The target is a DUF86 domain-containing protein from Schaalia cardiffensis.

Target sequence: MTRESVSVEELIAALNELKAQVEWIVERGHGAFVASTSEAGVLQLAASHAVIRLQAIIEDFPEGFTQNNSDLPFPLVRGMRNRMAHGYHEIDPQILWRTAERDLPDLIESLLHHLDSSQ

Starting minibinder sequence: NKEEEMNMGFFEYGAKFMKRKVEEVKRNGGKPSDKDYLEIYMEAEKKYKEIMEEKERLEKLLKQ

Predicted complex (target, then binder):
Amino acid sequence: MTRESVSVEELIAALNELKAQVEWIVERGHGAFVASTSEAGVLQLAASHAVIRLQAIIEDFPEGFTQNNSDLPFPLVRGMRNRMAHGYHEIDPQILWRTAERDLPDLIESLLHHLDSSQ
Amino acid sequence: NKEEEMNMGFFEYGAKFMKRKVEEVKRNGGKPSDKDYLEIYMEAEKKYKEIMEEKERLEKLLKQ
Repeated sequence: MTRESVSVEELIAALNELKAQVEWIVERGHGAFVASTSEAGVLQLAASHAVIRLQAIIEDFPEGFTQNNSDLPFPLVRGMRNRMAHGYHEIDPQILWRTAERDLPDLIESLLHHLDSSQ
Repeated sequence: NKEEEMNMGFFEYGAKFMKRKVEEVKRNGGKPSDKDYLEIYMEAEKKYKEIMEEKERLEKLLKQ
């Protein structure tokens, strides 16, 4: 039982919620995601926010965690989040799609696995 | 090889640049900053786009 501001249970809950949201986005399909439509724009905003949330969740992990798991792509998550902070430049929808379809689920699962193993 | 890279996800591909750039910053006596992480992303983005453009070009040639 943790006495920190964010517990293991809270991290697991946040990661599972994010996983479900990313899965929902991907279920809409590549075509819907990259089209020149308002729907595609909303899906891309949602995927972008998922990256922002993932970075925030990672920052709530114990100090040293990212250093001890340097095989995971934490610098790219942070870099992509930082790229989004330059608000007049859009992330390429194809890159954002590949990130949502594969990279985010893989990293979220790795983080969930770590939390399960540490209990 | 190029065929493997064409099938990688973006973070999966970018991991190659991630390790090299972080080590380069440390070798120069620094610690990665938010600017360094942005540069890691931007380099990976540029290279990945080149890979995806080459994939599209080759796919068009195979239709001839």

All structures and outcomes here come from computational prediction, not measurement, and real binding may differ.

## Step 1: Y41I/E45Y

Problem: With the starting design as the parent, what does Y41I/E45Y do in the binder's third helix?

Solution: It ranks far worse. The Y41 ring lies against target G79, M80, R83 and I91, whereas isoleucine meets only P75. Y45 keeps the contact with target I95 and adds R83 and a hydrogen bond to the D92 backbone, but binder D34 loses its bonds to target R78 and N82. Neither mutation can be blamed alone.

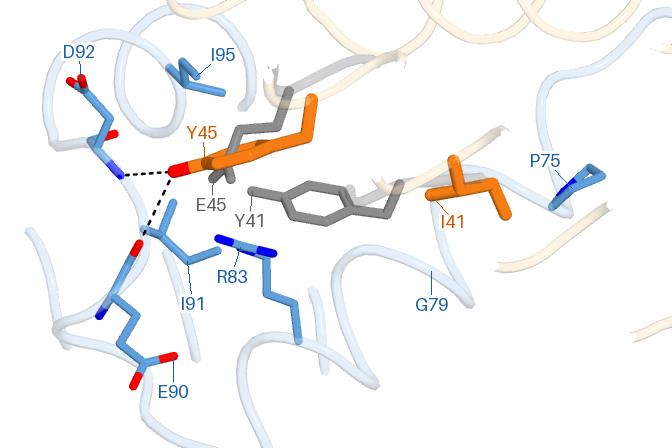
Y41I/E45Y near target P75, R83, D92 and I95, with old side chains gray, new ones orange and target residues blue. These views use one predicted model apiece and draw its polar contacts as dashes; the text follows the consensus of the predictions, so the two can differ.

## Step 2: Y48E

Problem: How does Y48E, further along the third helix, fare?

Solution: It is predicted to weaken binding. Y48 touches target I95 and hydrogen-bonds to R98. Glutamate still touches I95 and forms a salt bridge with R98, so a matching charge apparently does not make up for the broad aromatic surface.

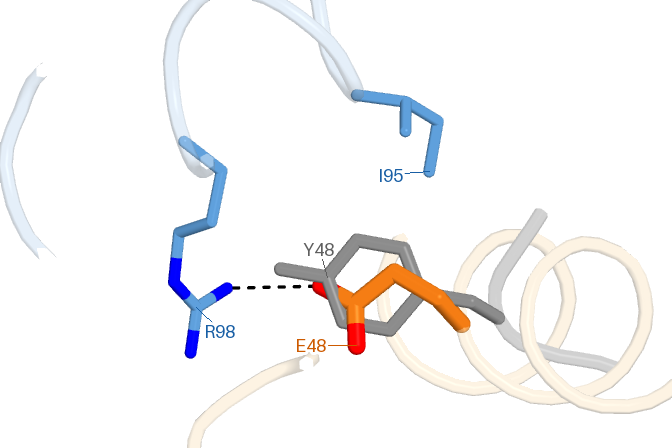
Y48E beside target I95 and R98.

## Step 3: Y37M/Y48Q

Problem: What happens when Y37M/Y48Q replaces two third-helix tyrosines?

Solution: The design ranks far worse. In the parent, Y37 rests against target P75 and R78, while Y48 engages target I95 and R98. The variant cannot be placed reliably on the target, so its contacts offer no explanation.

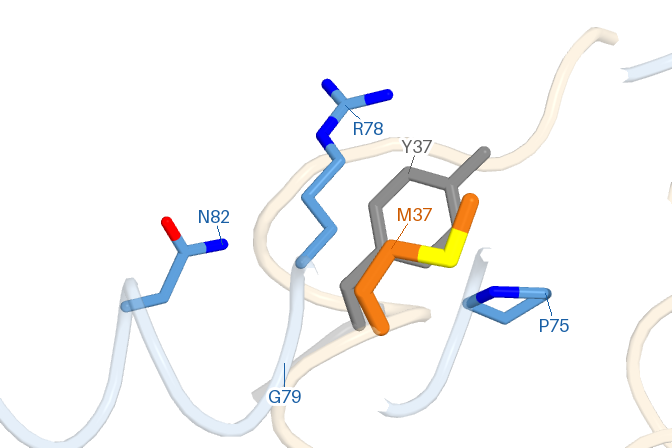
Y37M with target P75, R78, G79 and N82.

## Step 4: F11Y

Problem: F11Y adds a hydroxyl to a ring in the binder's second helix. What is the effect?

Solution: It is expected to hurt. F11 nestles among target P73, L76, V77, M80, T99 and D103, and its backbone hydrogen-bonds to D103. Tyrosine loses V77, M80, T99 and that bond, and the backbone bonds from binder M8 and F10 also go. This largely nonpolar pocket probably accommodates a hydroxyl poorly.

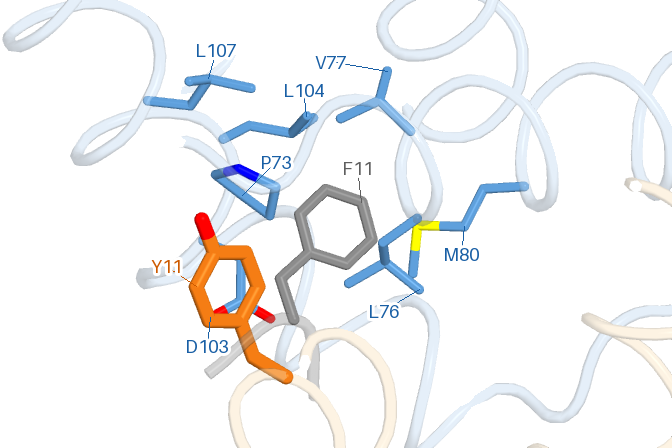
F11Y among target P73, L76, V77, M80 and D103.

## Step 5: F11M/K49H

Problem: How does F11M/K49H, spanning the second and third helices, compare with the parent?

Solution: The modelled interface deteriorates. M11 reaches target L76, M80 and D103 but misses P73, V77 and T99, suggesting that a flexible chain fills the pocket less well than a ring. H49 trades lysine's salt bridge with target D92 for a hydrogen bond and leaves I95. Either mutation may contribute.

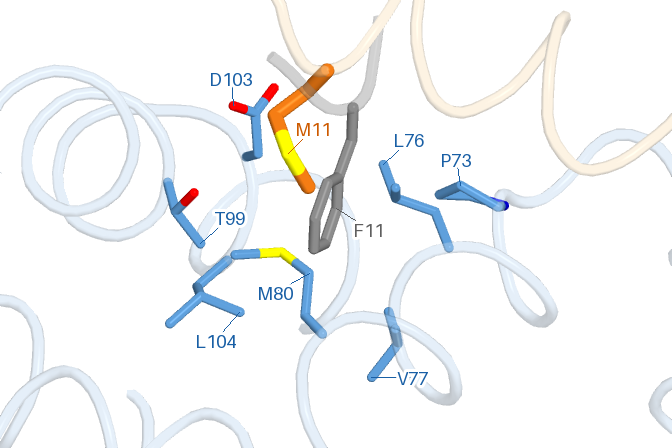
F11M among target P73, L76, M80 and D103.

## Step 6: F11S

Problem: What does a small polar side chain do at this position, in F11S?

Solution: It is expected to reduce affinity. Serine hydrogen-bonds to target D103 but offers none of the ring's packing, and binder M8 and F10 lose their backbone bonds to target R98 and D103. New salt bridges elsewhere apparently cannot offset a vacated pocket.

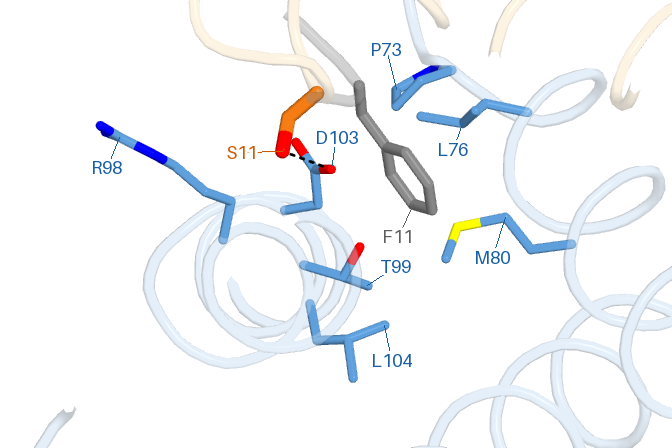
F11S with target L76, M80, T99 and D103.

## Step 7: F11M/K49R

Problem: What if the methionine is paired with arginine, as F11M/K49R?

Solution: Binding is predicted to weaken greatly. M11 lacks the ring's contacts with target P73 and M80, and R49 keeps the salt bridge to target D92 without lysine's packing against D92 and I95. The salt bridge from binder E12 to target R102 also disappears. Only position 49 differs from step 5, so arginine seems less suitable than histidine alongside M11.

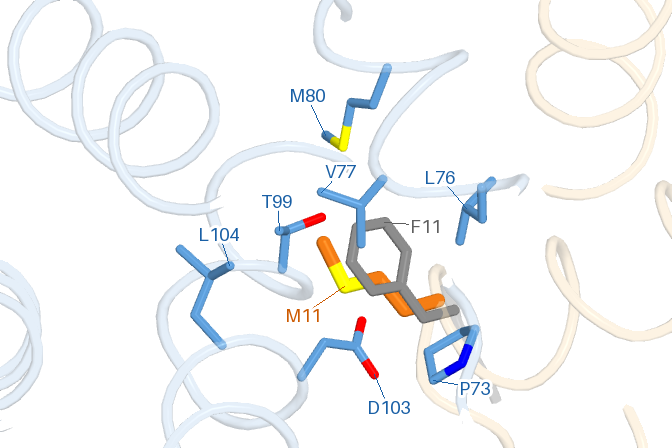
F11M with target L76, V77, T99 and D103.

## Step 8: Y41L

Problem: How does the single mutation Y41L change the ranking?

Solution: It ranks worse. Leucine retains target G79 but loses M80, R83 and I91. As in step 1, binder D34 gives up its bonds to target R78 and N82, which suggests that tyrosine helps seat this stretch of the third helix.

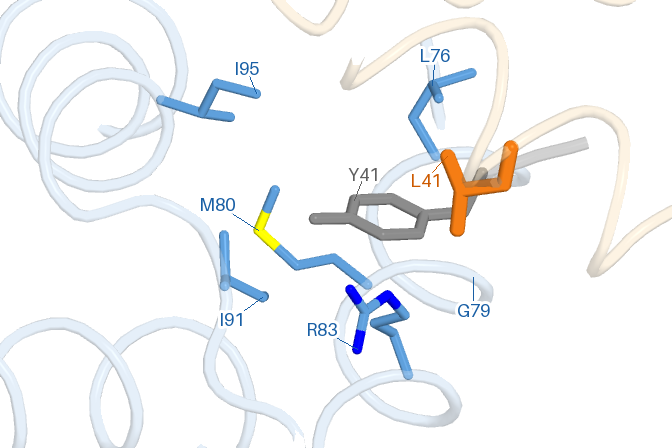
Y41L facing target G79, M80, R83 and I91.

## Step 9: G14M/I40S

Problem: G14M/I40S enlarges a second-helix residue and shrinks a third-helix one. What follows?

Solution: The pair is expected to hurt badly. In the parent, G14 just grazes target L76, and I40 lightly brushes target P75 and L76. No dependable bound arrangement emerges for the variant. Crowding by methionine or lost hydrophobic support from isoleucine is plausible, but neither is established.

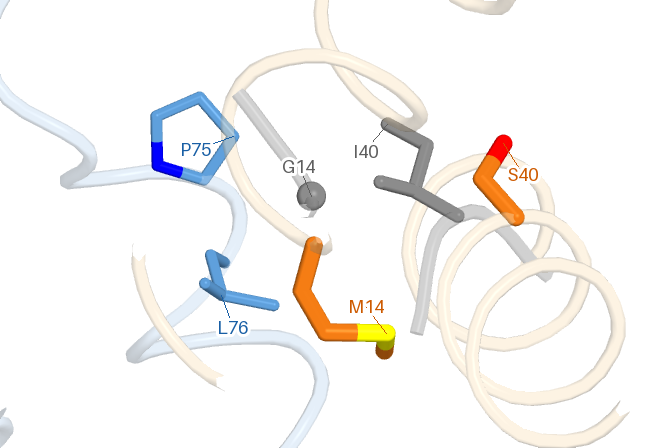
G14M/I40S near target P75 and L76.

## Step 10: Y37G/Y41W

Problem: What comes of removing one ring and enlarging another with Y37G/Y41W?

Solution: Predicted binding weakens. Glycine gives up the contacts of Y37 with target P75 and R78, and it generally makes helices less stable. W41 covers target G79, M80 and R83 but exchanges I91 for L76. Binder D34 again loses its polar links, and the share of each mutation is unclear.

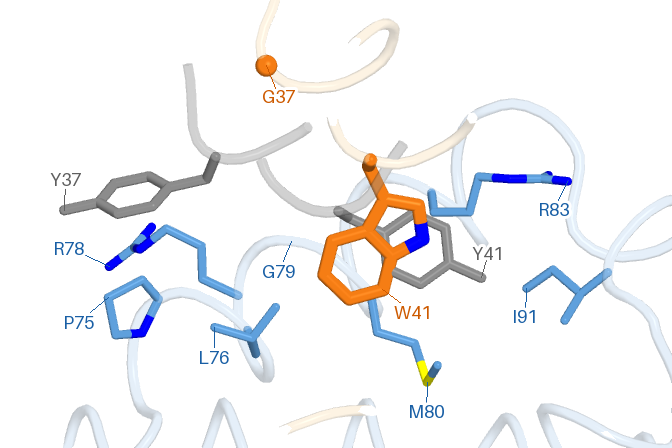
Y37G/Y41W with target P75, L76, R78, M80 and R83.

## Step 11: K26E

Problem: K26E reverses a charge in the second helix. How does it fare?

Solution: It ranks better and becomes the parent. Neither lysine nor glutamate makes a lasting contact with the target, so contacts do not explain the gain. One possibility is better charge balance in a binder segment rich in lysine and arginine.

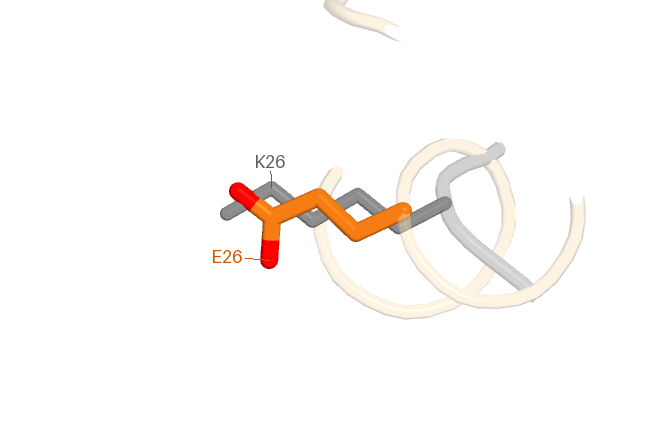
K26E, with no target residue near enough to be drawn.

## Step 12: N1S/A15K

Problem: What does N1S/A15K, at the binder's N-terminus and in its second helix, do to the K26E parent?

Solution: It is expected to help, and both mutations join K26E in the parent. Position 1 has no persistent target contact, and position 15 only skims target L76 before and after. Binder N7, F10 and E12 actually lose interactions with target R98, M80 and R102, respectively. The contacts leave the gain unexplained, and neither mutation can be credited separately.

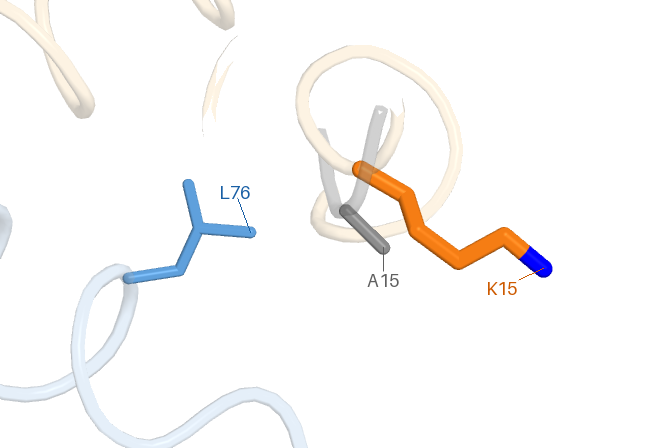
A15K beside target L76.

## Step 13: Y37D/M52D

Problem: What is the effect of placing two aspartates in the third helix with Y37D/M52D?

Solution: The modelled interface deteriorates. D37 keeps target P75 and forms a salt bridge with R78, while D52 loses methionine's faint contact with target R98. Binder V22 also leaves target P75, and binder D34 loses its hydrogen bond to target N82. As in step 2, a charge pair may be a poor trade for a ring, though M52D could share the blame.

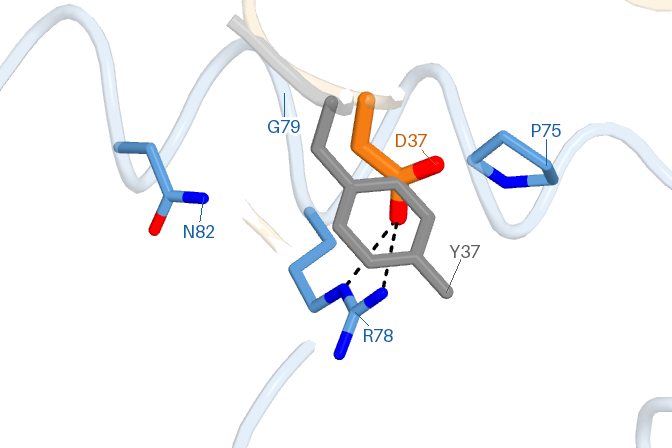
Y37D near target P75, R78 and N82.

## Step 14: D34E

Problem: What does lengthening an acidic side chain early in the third helix, D34E, do?

Solution: The ranking is essentially unchanged, and the parent keeps D34. Both residues form a salt bridge with target R78 and a hydrogen bond with N82. Glutamate adds a backbone hydrogen bond to N82 without evident benefit, so the site seems to accept either length.

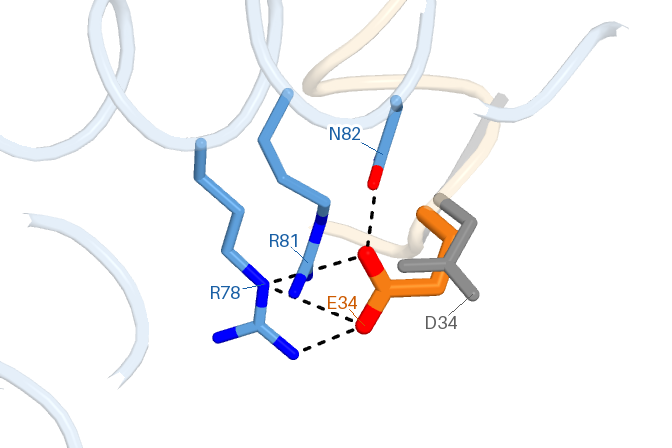
D34E with target R78, R81 and N82.

## Step 15: G14A

Problem: G14A adds one methyl group to the second helix. How does the design respond?

Solution: It is expected to reduce affinity sharply. Alanine presses against target L76, which glycine only grazes, while binder V22 and I40 lose their packing against target P75 and L76, respectively. Despite some new contacts elsewhere, the methyl may act as a wedge where the proteins need to sit close. That reading also fits G14M in step 9.

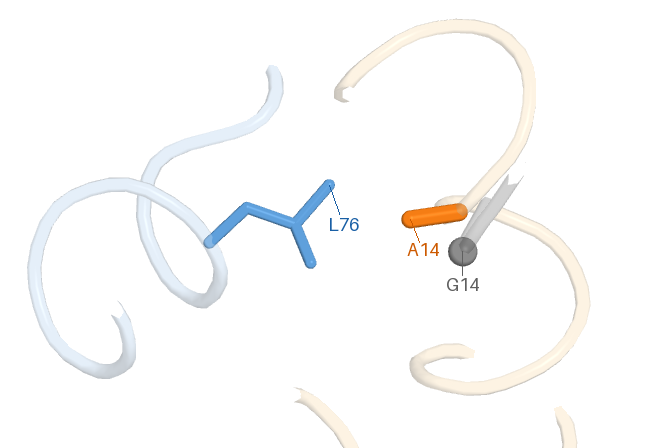
G14A next to target L76.

## Step 16: N7W/A44F

Problem: What happens when N7W/A44F adds aromatic rings to the first and third helices?

Solution: It ranks far worse than the parent. Binder N7 and A44 make only glancing contact with target R102 and L76, respectively, and the variant's position on the target is too uncertain to interpret. There may be too little room for a ring at one or both sites.

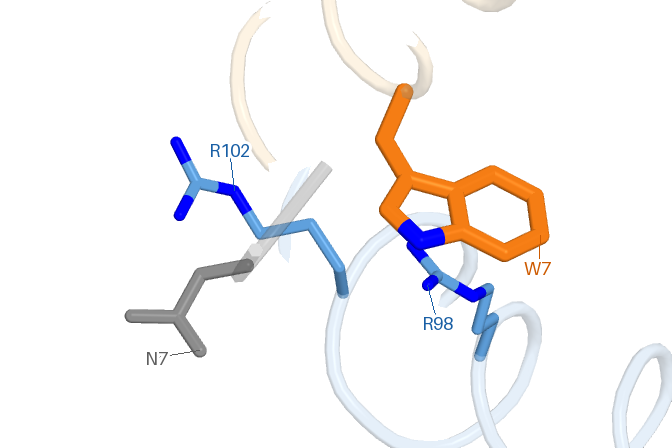
N7W near target R98 and R102, with the variant laid onto the parent's pose.

## What the target wants

The best design is the one from step 12, carrying N1S/A15K/K26E. It ranks far better than the start, and its interface is predicted with confidence.

Final sequence: SKEEEMNMGFFEYGKKFMKRKVEEVERNGGKPSDKDYLEIYMEAEKKYKEIMEEKERLEKLLKQ

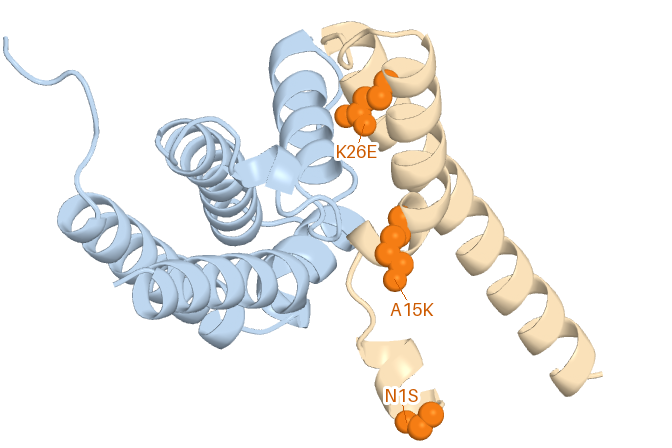
The whole final complex, with the target pale blue, the binder pale orange and side chains that differ from the start as orange spheres.

The predictions favor phenylalanine at binder position 11, filling the pocket formed by target P73, L76, V77, M80 and T99. Nearby, the backbones of binder F10 and F11 hydrogen-bond to target D103, and that of binder M8 to target R98. Tyrosines are favored along the third helix: Y41 against target G79, M80, R83 and I91, and Y48 against target I95 and R98. Binder Y37, against target P75 and R78, probably belongs with them, although it is changed only in pairs.

Around these rings, the nonpolar binder residues M18, V22 and I40 cover the patch at target P75 and L76. Either acidic residue suits binder position 34, opposite target R78 and N82. Lysine remains the choice at binder position 49, beside target D92, though its replacements are tried only with F11M.

The predictions favor keeping glycine at binder position 14, next to target L76. They disfavor trading interface rings for smaller or charged side chains, even when a salt bridge results, and adding bulk at binder positions 7 and 44 together. The predicted gains come from positions with little or no target contact, while the aromatic core stays in place.